# Sequence variants of a minibinder against segregation and condensation protein B

The starting design is a 63-residue, three-helix minibinder modelled against segregation and condensation protein B from Carnobacteriaceae, with all three helices touching the target.

Target sequence: MSILGEIESLLFVSGDEGLLLADLVALTRQELSLVEEAIQELQQKYSDDEHSGLALVSFAGRYQLVTKGKYAESIRQYAISPFATKLSQAALETLAIIAYKQPLTRAQIDTIRGVQSSGTLQKLQLRDLIESKGRENSPGKPILYGTTDYFMNYFGITDMNQLPDISNLMENNQEDIQDLFNQRYAQLSESEE

Starting design: MSREERERRRERARELFRQESRELEREPDSPRAQLMFYLAAAYALSVGVSKRELMEILDEVNQ

Backbone model:
């Protein structure tokens, strides 16, 4: 069993969430130094292969497979095409928070959501729904996120005033919104029968 | 904000949530319909419409 193949497979199935180093160590049952070496080798393999569309990156302590930036336009064309799948509930939640409270750092988004958002932010950026609006003037100079002009077109909105006003908060309501969303789809699934 | 103004916002929020609940049925895979349903729910909760009331609206729309 190849440690490189095992790590690659685990990163592929973990998707946009990625895996912590400790998770990779636990899942492979290999020594930490061997896992670290394998990650570096995989990173170099993708970097050196100009024909690979993938890269292995680290973000917020998680490792994940992503598409190389030079293919961003091709990925965008897929994301806006009739072949694209619907946005996940996590993506919709994150996008709504950014739309109303932008500009925000990832840490601010995570606080509002109560979970880590790094993979979801990456997916929204790949779909060109959000972008960097600069960096916060605070220690670490974290990226500030906001919506793009493409976001407006994707949702068929001509003016941000068309969105309902939720400026006074979503933090304590997010579980309730999730329950309402899940209930509606449960109802719709029942009527399909 | 006056009490009358708050109640009018709640009535508007209920109407919007009902409308978007129906729109989501028409186009359940539409990203726009999904976002508008999410935002209508968020708005209603933020202006004081309870989760219980919103669940009742879903049941009414589903009938």
């Amino acid at each position: 069993m190849s440690i490189l193949g095992e790590i690659e497979s685990l990163l592929f199935v973990s998707g946009d969430e990625g895996l912590l180093l400790a998770d990779l160590v636990a899942l492979t049952r290999q020594e930490l130094s061997l896992v670290e070496e394998a990650i570096q080798e995989l990173q170099q393999k993708y970097s050196d292969d100009e024909h690979s569309g993938l890269a292995l990156v680290s973000f917020a302590g998680r490792y994940q497979l992503v598409t190389k930036g030079k293919y961003a336009e091709s990925i965008r064309q897929y994301a806006i095409s009739p072949f694209a799948t619907k946005l996940s509930q996590a993506a919709l939640e994150t996008l709504a928070i950014i739309a109303y409270k932008q500009p925000l750092t990832r840490a601010q988004i995570d606080t509002i959501r109560g979970v880590q958002s790094s993979g979801t932010l990456q997916k929204l950026q790949l779909r060109d729904l959000i972008e960097s609006k600069g960096r916060e003037n605070s220690p670490g100079k974290p990226i500030l996120y906001g919506t793009t002009d493409y976001f407006m077109n994707y949702f068929g909105i001509t003016d941000m005033n068309q969105l309902p006003d939720i400026s006074n908060l979503m933090e304590n309501n997010q579980e309730d919104i999730q329950d309402l969303f899940n209930q509606r789809y449960a109802q719709l699934s029942e009527s399909e029968e | 904000m006056s009490r009358e103004e708050r109640e009018r916002r709640r009535e508007r929020a209920r109407e919007l949530f009902r409308q978007e609940s129906r729109e989501l049925e028409r186009e359940p895979d539409s990203p726009r319909a999904q976002l508008m349903f999410y935002l209508a729910a968020a708005y209603a909760l933020s202006v004081g419409v309870s989760k219980r009331e919103l669940m009742e609206i879903l049941d009414e729309v589903n009938q």

Binder helix 2 lies across a largely hydrophobic target surface that includes Leu92, Phe155, Ile177 and the loop from Leu163 to Ile166. Helices 1 and 3 meet the target's helical stretch from Asn173 to Leu188, where binder Glu25 forms a salt bridge with target Arg184, and binder Lys51 pairs with target Asp176 and Asp179.

However reasonable they look, all structures and binding effects here are computed, not measured. Each variant is compared with the parent sequence, the best design up to that point.

## 1. R9Q, L24F, D59N

The swaps R9Q, L24F and D59N are predicted to boost binding, and this variant becomes the parent sequence. In helix 1, Leu24 rests on target Tyr185, whereas the larger Phe24 ring also reaches Phe181, Arg184 and Leu188. Binder position 9 makes no lasting contact, and Asn59 preserves a hydrogen bond to target Gln187. Broader packing at position 24 is the likeliest explanation, although no swap is isolated.

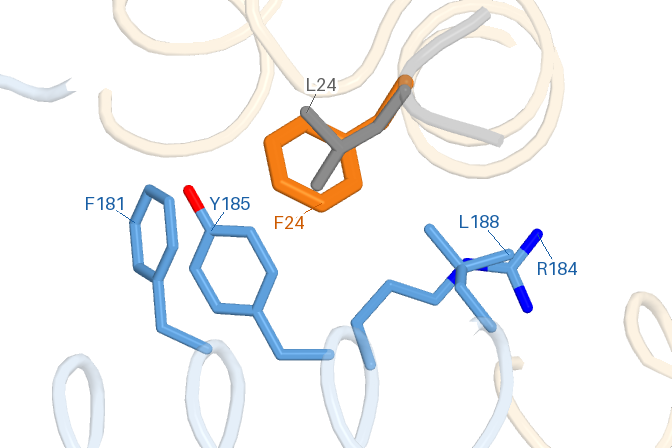
L24F, with the old side chain in gray, the new one in orange, and target Phe181, Arg184, Tyr185 and Leu188 in blue. Each close-up shows one of several predicted models, with close polar atoms joined by dashes; the text goes by what most predictions agree on, which may be fewer bonds.

## 2. S21R, F24Y, R32K

Together, S21R, F24Y and R32K are strongly disfavored by the calculation, which finds no reliable binding geometry. In the parent sequence, the Ser21 backbone hydrogen-bonds to target Arg184, Phe24 packs nearby, and Arg32 lies on target Phe155. Added bulk or polarity on helix 1 may be disruptive, but the cause is unresolved.

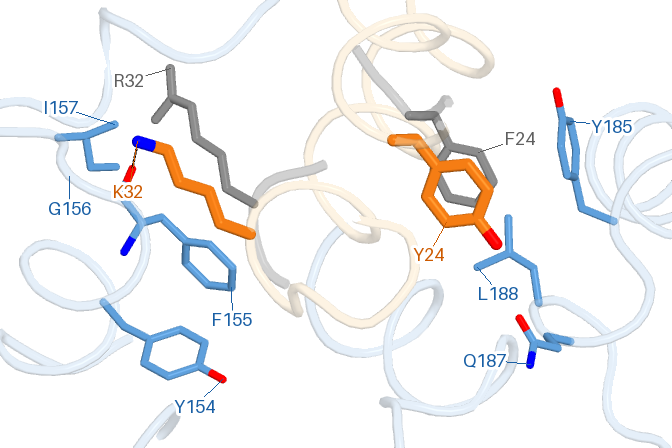
F24Y and R32K with target Tyr154, Phe155, Tyr185 and Leu188.

## 3. E27N, N59E, V61A

The variant with E27N, N59E and V61A comes out behind in the prediction. The hydrogen bond from binder position 59 moves from target Gln187 to Gln183. Binder loop residue 27 still has no stable contact, and residue 61 still only grazes target Arg184. The redirected bond or lost valine bulk could contribute.

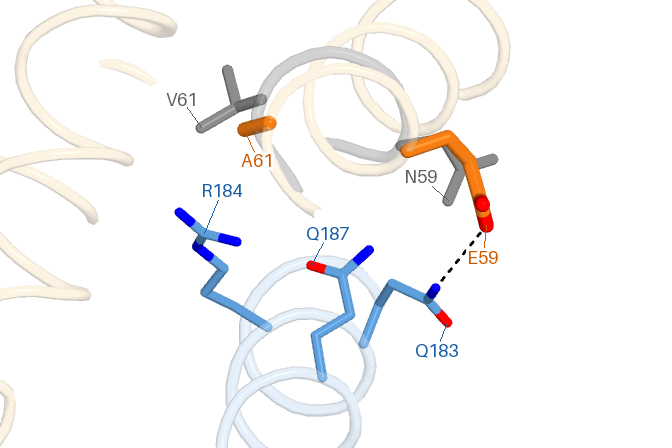
N59E and V61A with target Gln183, Arg184 and Gln187.

## 4. M55F

On its own, M55F gives a poorer predicted binder. Both side chains extend from helix 3 onto target Asp179, Leu180 and Gln183, so the contacts do not explain the loss. Flexible methionine may fit this partly polar surface more easily than a rigid ring.

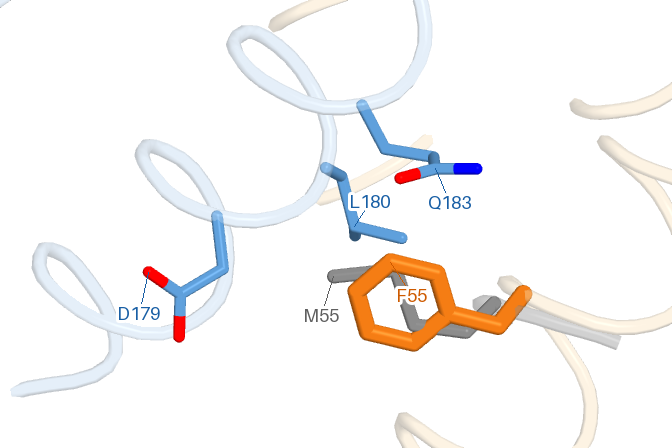
M55F beside target Asp179, Leu180 and Gln183.

## 5. S46K, M55L, N62L

Combining S46K, M55L and N62L is predicted to diminish binding sharply, and no dependable complex emerges. Before the swaps, binder Ser46 brushes target Asn173, Met55 covers target Leu180, and Asn62 meets target Gln187. Leucine may suit that polar glutamine poorly, though the new charge at position 46 or branching at 55 could equally matter.

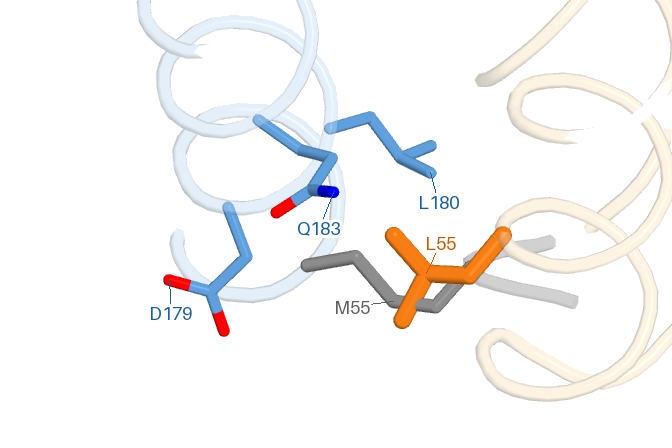
M55L beside target Asp179, Leu180 and Gln183.

## 6. A41I, A42P, L45F

The calculation disfavors A41I, A42P and L45F, all in helix 2. Local contacts actually expand: binder Ile41 adds target Leu180 and Phe181, while Phe45 adds target Asp176, Ile177 and Leu180. Elsewhere, binder Phe24 loses target Phe181, and Asn59 loses its bond to target Gln187. Proline, which lacks a backbone amide hydrogen, may strain the helix, and the larger side chains may displace their neighbors.

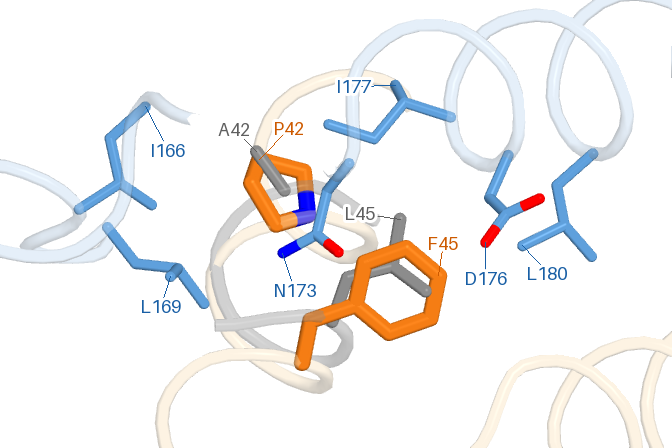
L45F and A42P with target Ile166, Asn173, Asp176, Ile177 and Leu180.

## 7. F24V, R32I, K51R

With F24V, R32I and K51R, the design falls far behind in the prediction and shifts on the target. Binder Val24 retains target Arg184 and Tyr185 but misses Phe181 and Leu188, and binder Ile32 loses target Phe155. Arg51 preserves the lysine's salt bridges, which points toward the two shorter, beta-branched side chains as the problem.

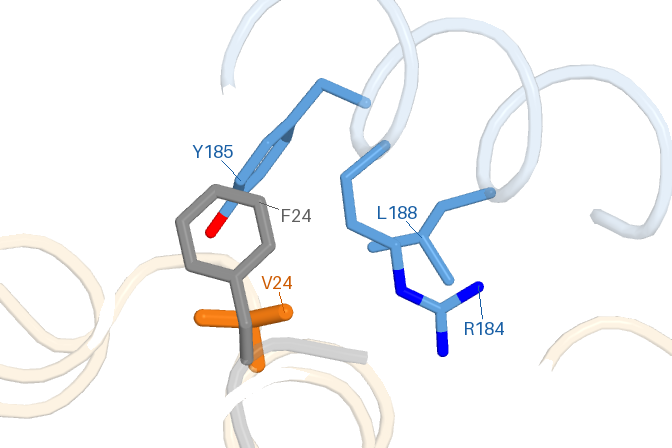
F24V with target Arg184, Tyr185 and Leu188, the old binder superimposed on the new pose.

## 8. R32L, Y38W, M55Y

R32L, Y38W and M55Y yield a much poorer predicted binder. In the middle of helix 2, Tyr38 contacts target Leu92, Glu93, Ile177 and Phe181; tryptophan keeps only Ile177 of these and adds Met170. Binder Leu32 stays on target Phe155, while Tyr55 loses target Asp179. Nearby packing also thins, suggesting that the larger rings fit badly.

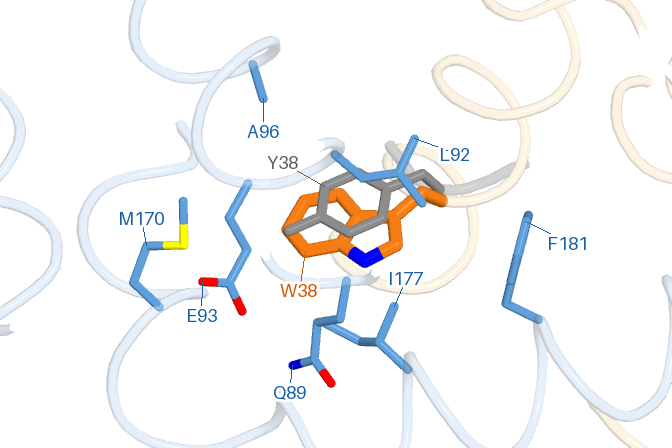
Y38W among target Leu92, Glu93, Met170, Ile177 and Phe181.

## 9. L39V, L45E, N62Q

A large drop in binding is predicted for L39V, L45E and N62Q, with no trustworthy placement of the binder. In the parent sequence, Leu39 rests on target Leu163 and Ile166, Leu45 on target Asn173, and Asn62 on target Gln187. Glu45 would bring negative charge near target Asp176, and valine is a weaker helix former than leucine; either might contribute.

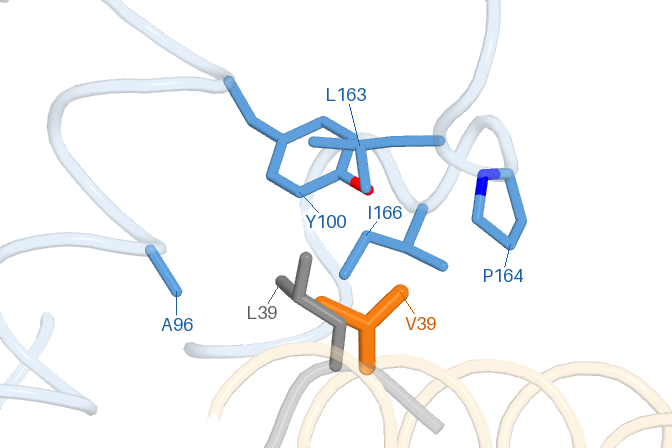
L39V with target Ala96, Tyr100, Leu163, Pro164 and Ile166.

## 10. R32M, S46Y, M55F

The set R32M, S46Y and M55F is heavily disfavored by the calculation. Binder Tyr46 gains target Pro164 and Leu169, but Met32 leaves target Phe155 and binder Leu39 loses target Ile166. Phe55 keeps the methionine's partners. The tyrosine may crowd the target loop, although its effect cannot be separated from the other swaps.

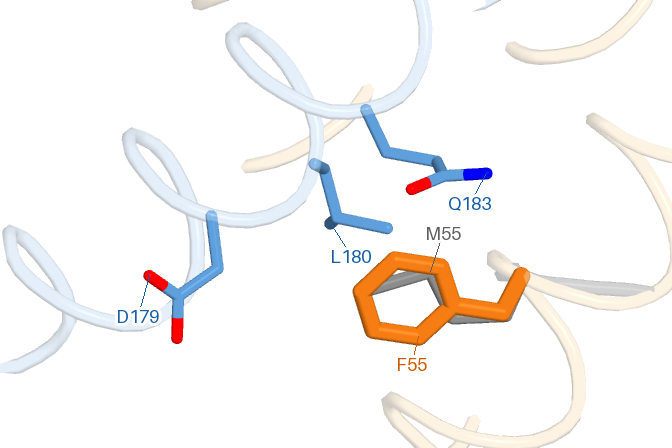
M55F with target Asp179, Leu180 and Gln183, the old binder superimposed on the new pose.

## 11. F24V, E25Q, D29Q

F24V, E25Q and D29Q are predicted to diminish binding. Binder Val24 reaches only target Tyr185, and Gln25 replaces the salt bridge to target Arg184 with a hydrogen bond. In the binder loop, Gln29 sits more loosely against target Thr85 than aspartate does. Reduced packing and lost charge pairing plausibly both contribute.

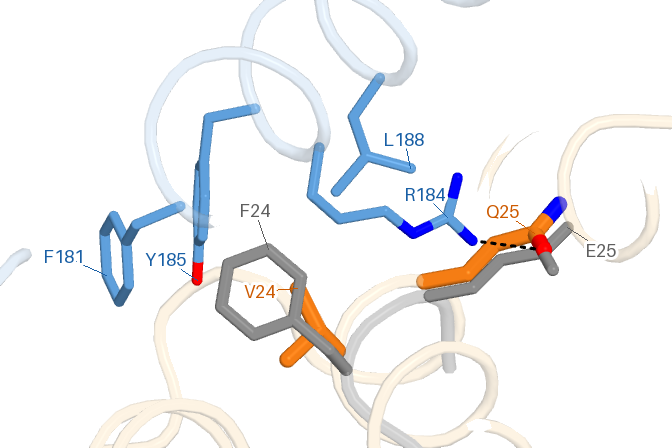
F24V and E25Q with target Phe181, Arg184, Tyr185 and Leu188.

## 12. F24L, M36F, N59E

The variant carrying F24L, M36F and N59E comes out about level in the prediction and is not carried forward. Binder Leu24 retains only target Tyr185, and Glu59 bonds to target Gln183 instead of Gln187. Meanwhile, binder Phe36 settles on target Ile157 and Leu163, a loop that methionine only skims. That gain may offset the lost helix 1 packing.

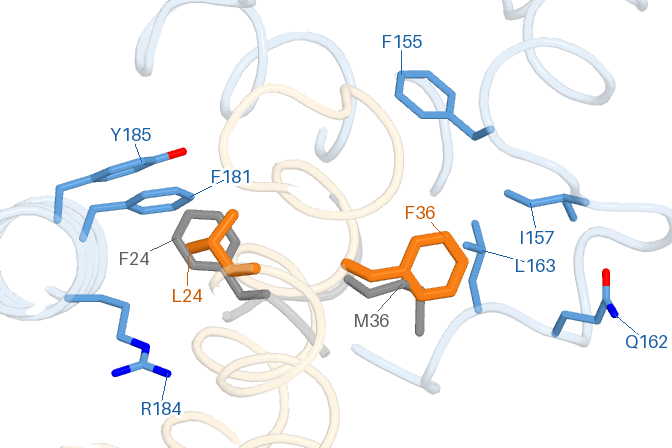
F24L and M36F with target Ile157, Leu163, Phe181, Arg184 and Tyr185.

## 13. S30G, L39A, M55F

S30G, L39A and M55F are favored by the calculation, and all three enter the parent sequence. Binder Ala39 contacts target Pro164 in place of Leu163 and Ile166. Along helix 2, Leu35 gains target Leu163, Tyr38 hydrogen-bonds to target Glu93, and Gln34 trades a bond to the target Leu87 backbone for one to Tyr185, although binder Arg32 loses target Phe155.

Binder Gly30 has no persistent contact, and Phe55 keeps the methionine's partners. Because M55F alone is disfavored, the benefit probably involves the smaller alanine or the more flexible glycine loop letting helix 2 reseat.

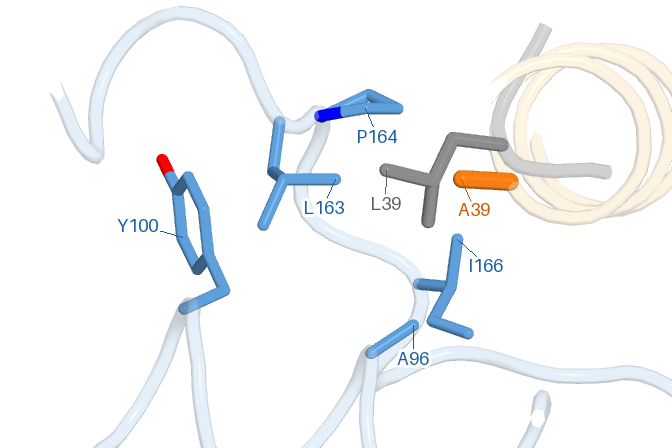
L39A with target Ala96, Tyr100, Leu163, Pro164 and Ile166.

## 14. R52E

The single swap R52E comes out ahead in the prediction and joins the parent sequence. Neither side chain at this helix 3 position steadily touches the target. Binder Ala42 and Ser46 gain target Leu169, while helix 2 gives up some interactions with target Leu92, Glu93 and Ala96. These contacts offer no clear explanation; the charge reversal may act indirectly, perhaps through the binder's own fold.

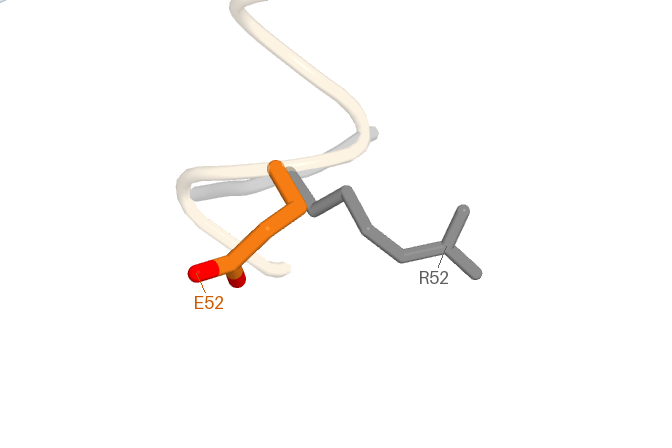
R52E, with no target residue near enough to draw.

## 15. F24Y, Y43F, L45E

F24Y, Y43F and L45E make a far poorer predicted binder, for which no convincing complex is found. The swaps add a hydroxyl to the ring facing target Tyr185, remove one beside target Pro164, and put a carboxylate where leucine meets target Asn173 and Ile177. As in variant 9, Glu45 may be ill suited to this hydrophobic and acidic neighborhood.

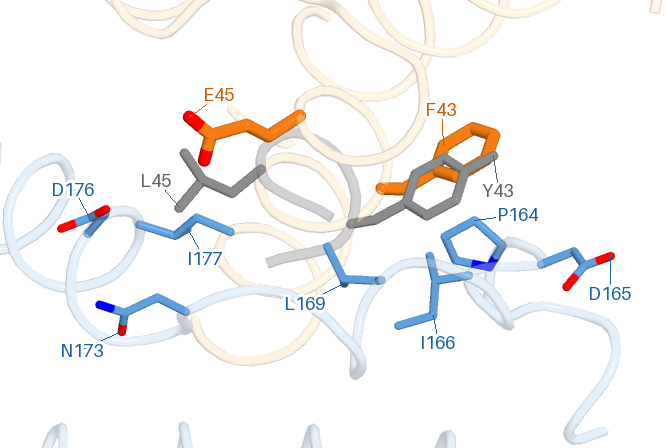
L45E and Y43F with target Pro164, Asn173, Asp176 and Ile177.

## 16. F24Y, L35M, S46T

The calculation strongly disfavors F24Y, L35M and S46T, leaving the binder's position uncertain. In the parent sequence, Leu35 nestles among target Leu92, Phe151, Phe155 and Leu163, and Ser46 lies against target Asn168 and Leu169. Changes in shape could disturb either site. Every variant with binder Tyr24 lacks a reliable complex, which casts suspicion on its hydroxyl, though F24Y is never tested alone.

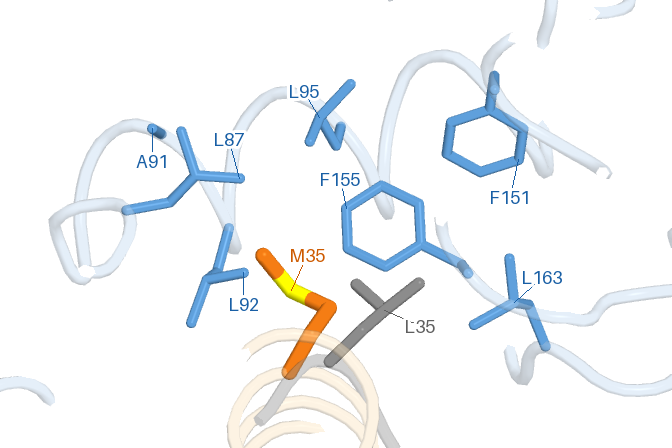
L35M with target Leu92, Phe151, Phe155 and Leu163, the variant superimposed on the earlier design's pose.

## The resulting design and the target's preferences

The best design overall is variant 14, which carries R9Q, L24F, S30G, L39A, R52E, M55F and D59N. It is a far better predicted binder than the starting design, and its interface is modelled with confidence.

Final sequence: MSREERERQRERARELFRQESREFEREPDGPRAQLMFYAAAAYALSVGVSKEELFEILNEVNQ

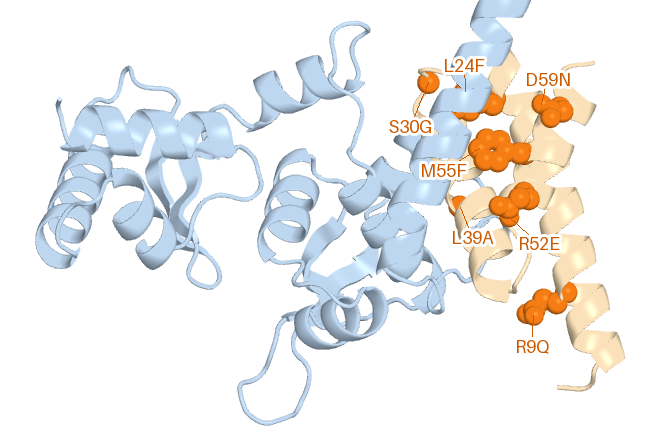
The final complex, with the target in pale blue, the binder in pale orange, and side chains that differ from the start as orange spheres.

The predictions favor a hydrophobic helix 2, with binder Leu35 against target Phe151 and Phe155, and binder Phe37 and Tyr38 against target Phe181. Small residues at binder positions 39, 41, 42 and 46 accompany these, along with nonpolar Leu45. On helix 1, the favored arrangement has Phe24 spanning target Phe181 to Leu188 and acidic Glu25 pairing with target Arg184. Helix 3 offers a positive charge at position 51 to target Asp176 and Asp179, hydrophobic residues at 54, 55 and 58 to target Leu180, and an amide at 59 to target Gln187. Outside the interface, glutamate is favored over arginine at binder position 52.

The predictions argue against binders with valine or tyrosine at position 24, tryptophan at 38, proline at 42, glutamate at 45, or a replacement for Arg32. Each of these appears only alongside other swaps, so its individual cost remains an inference.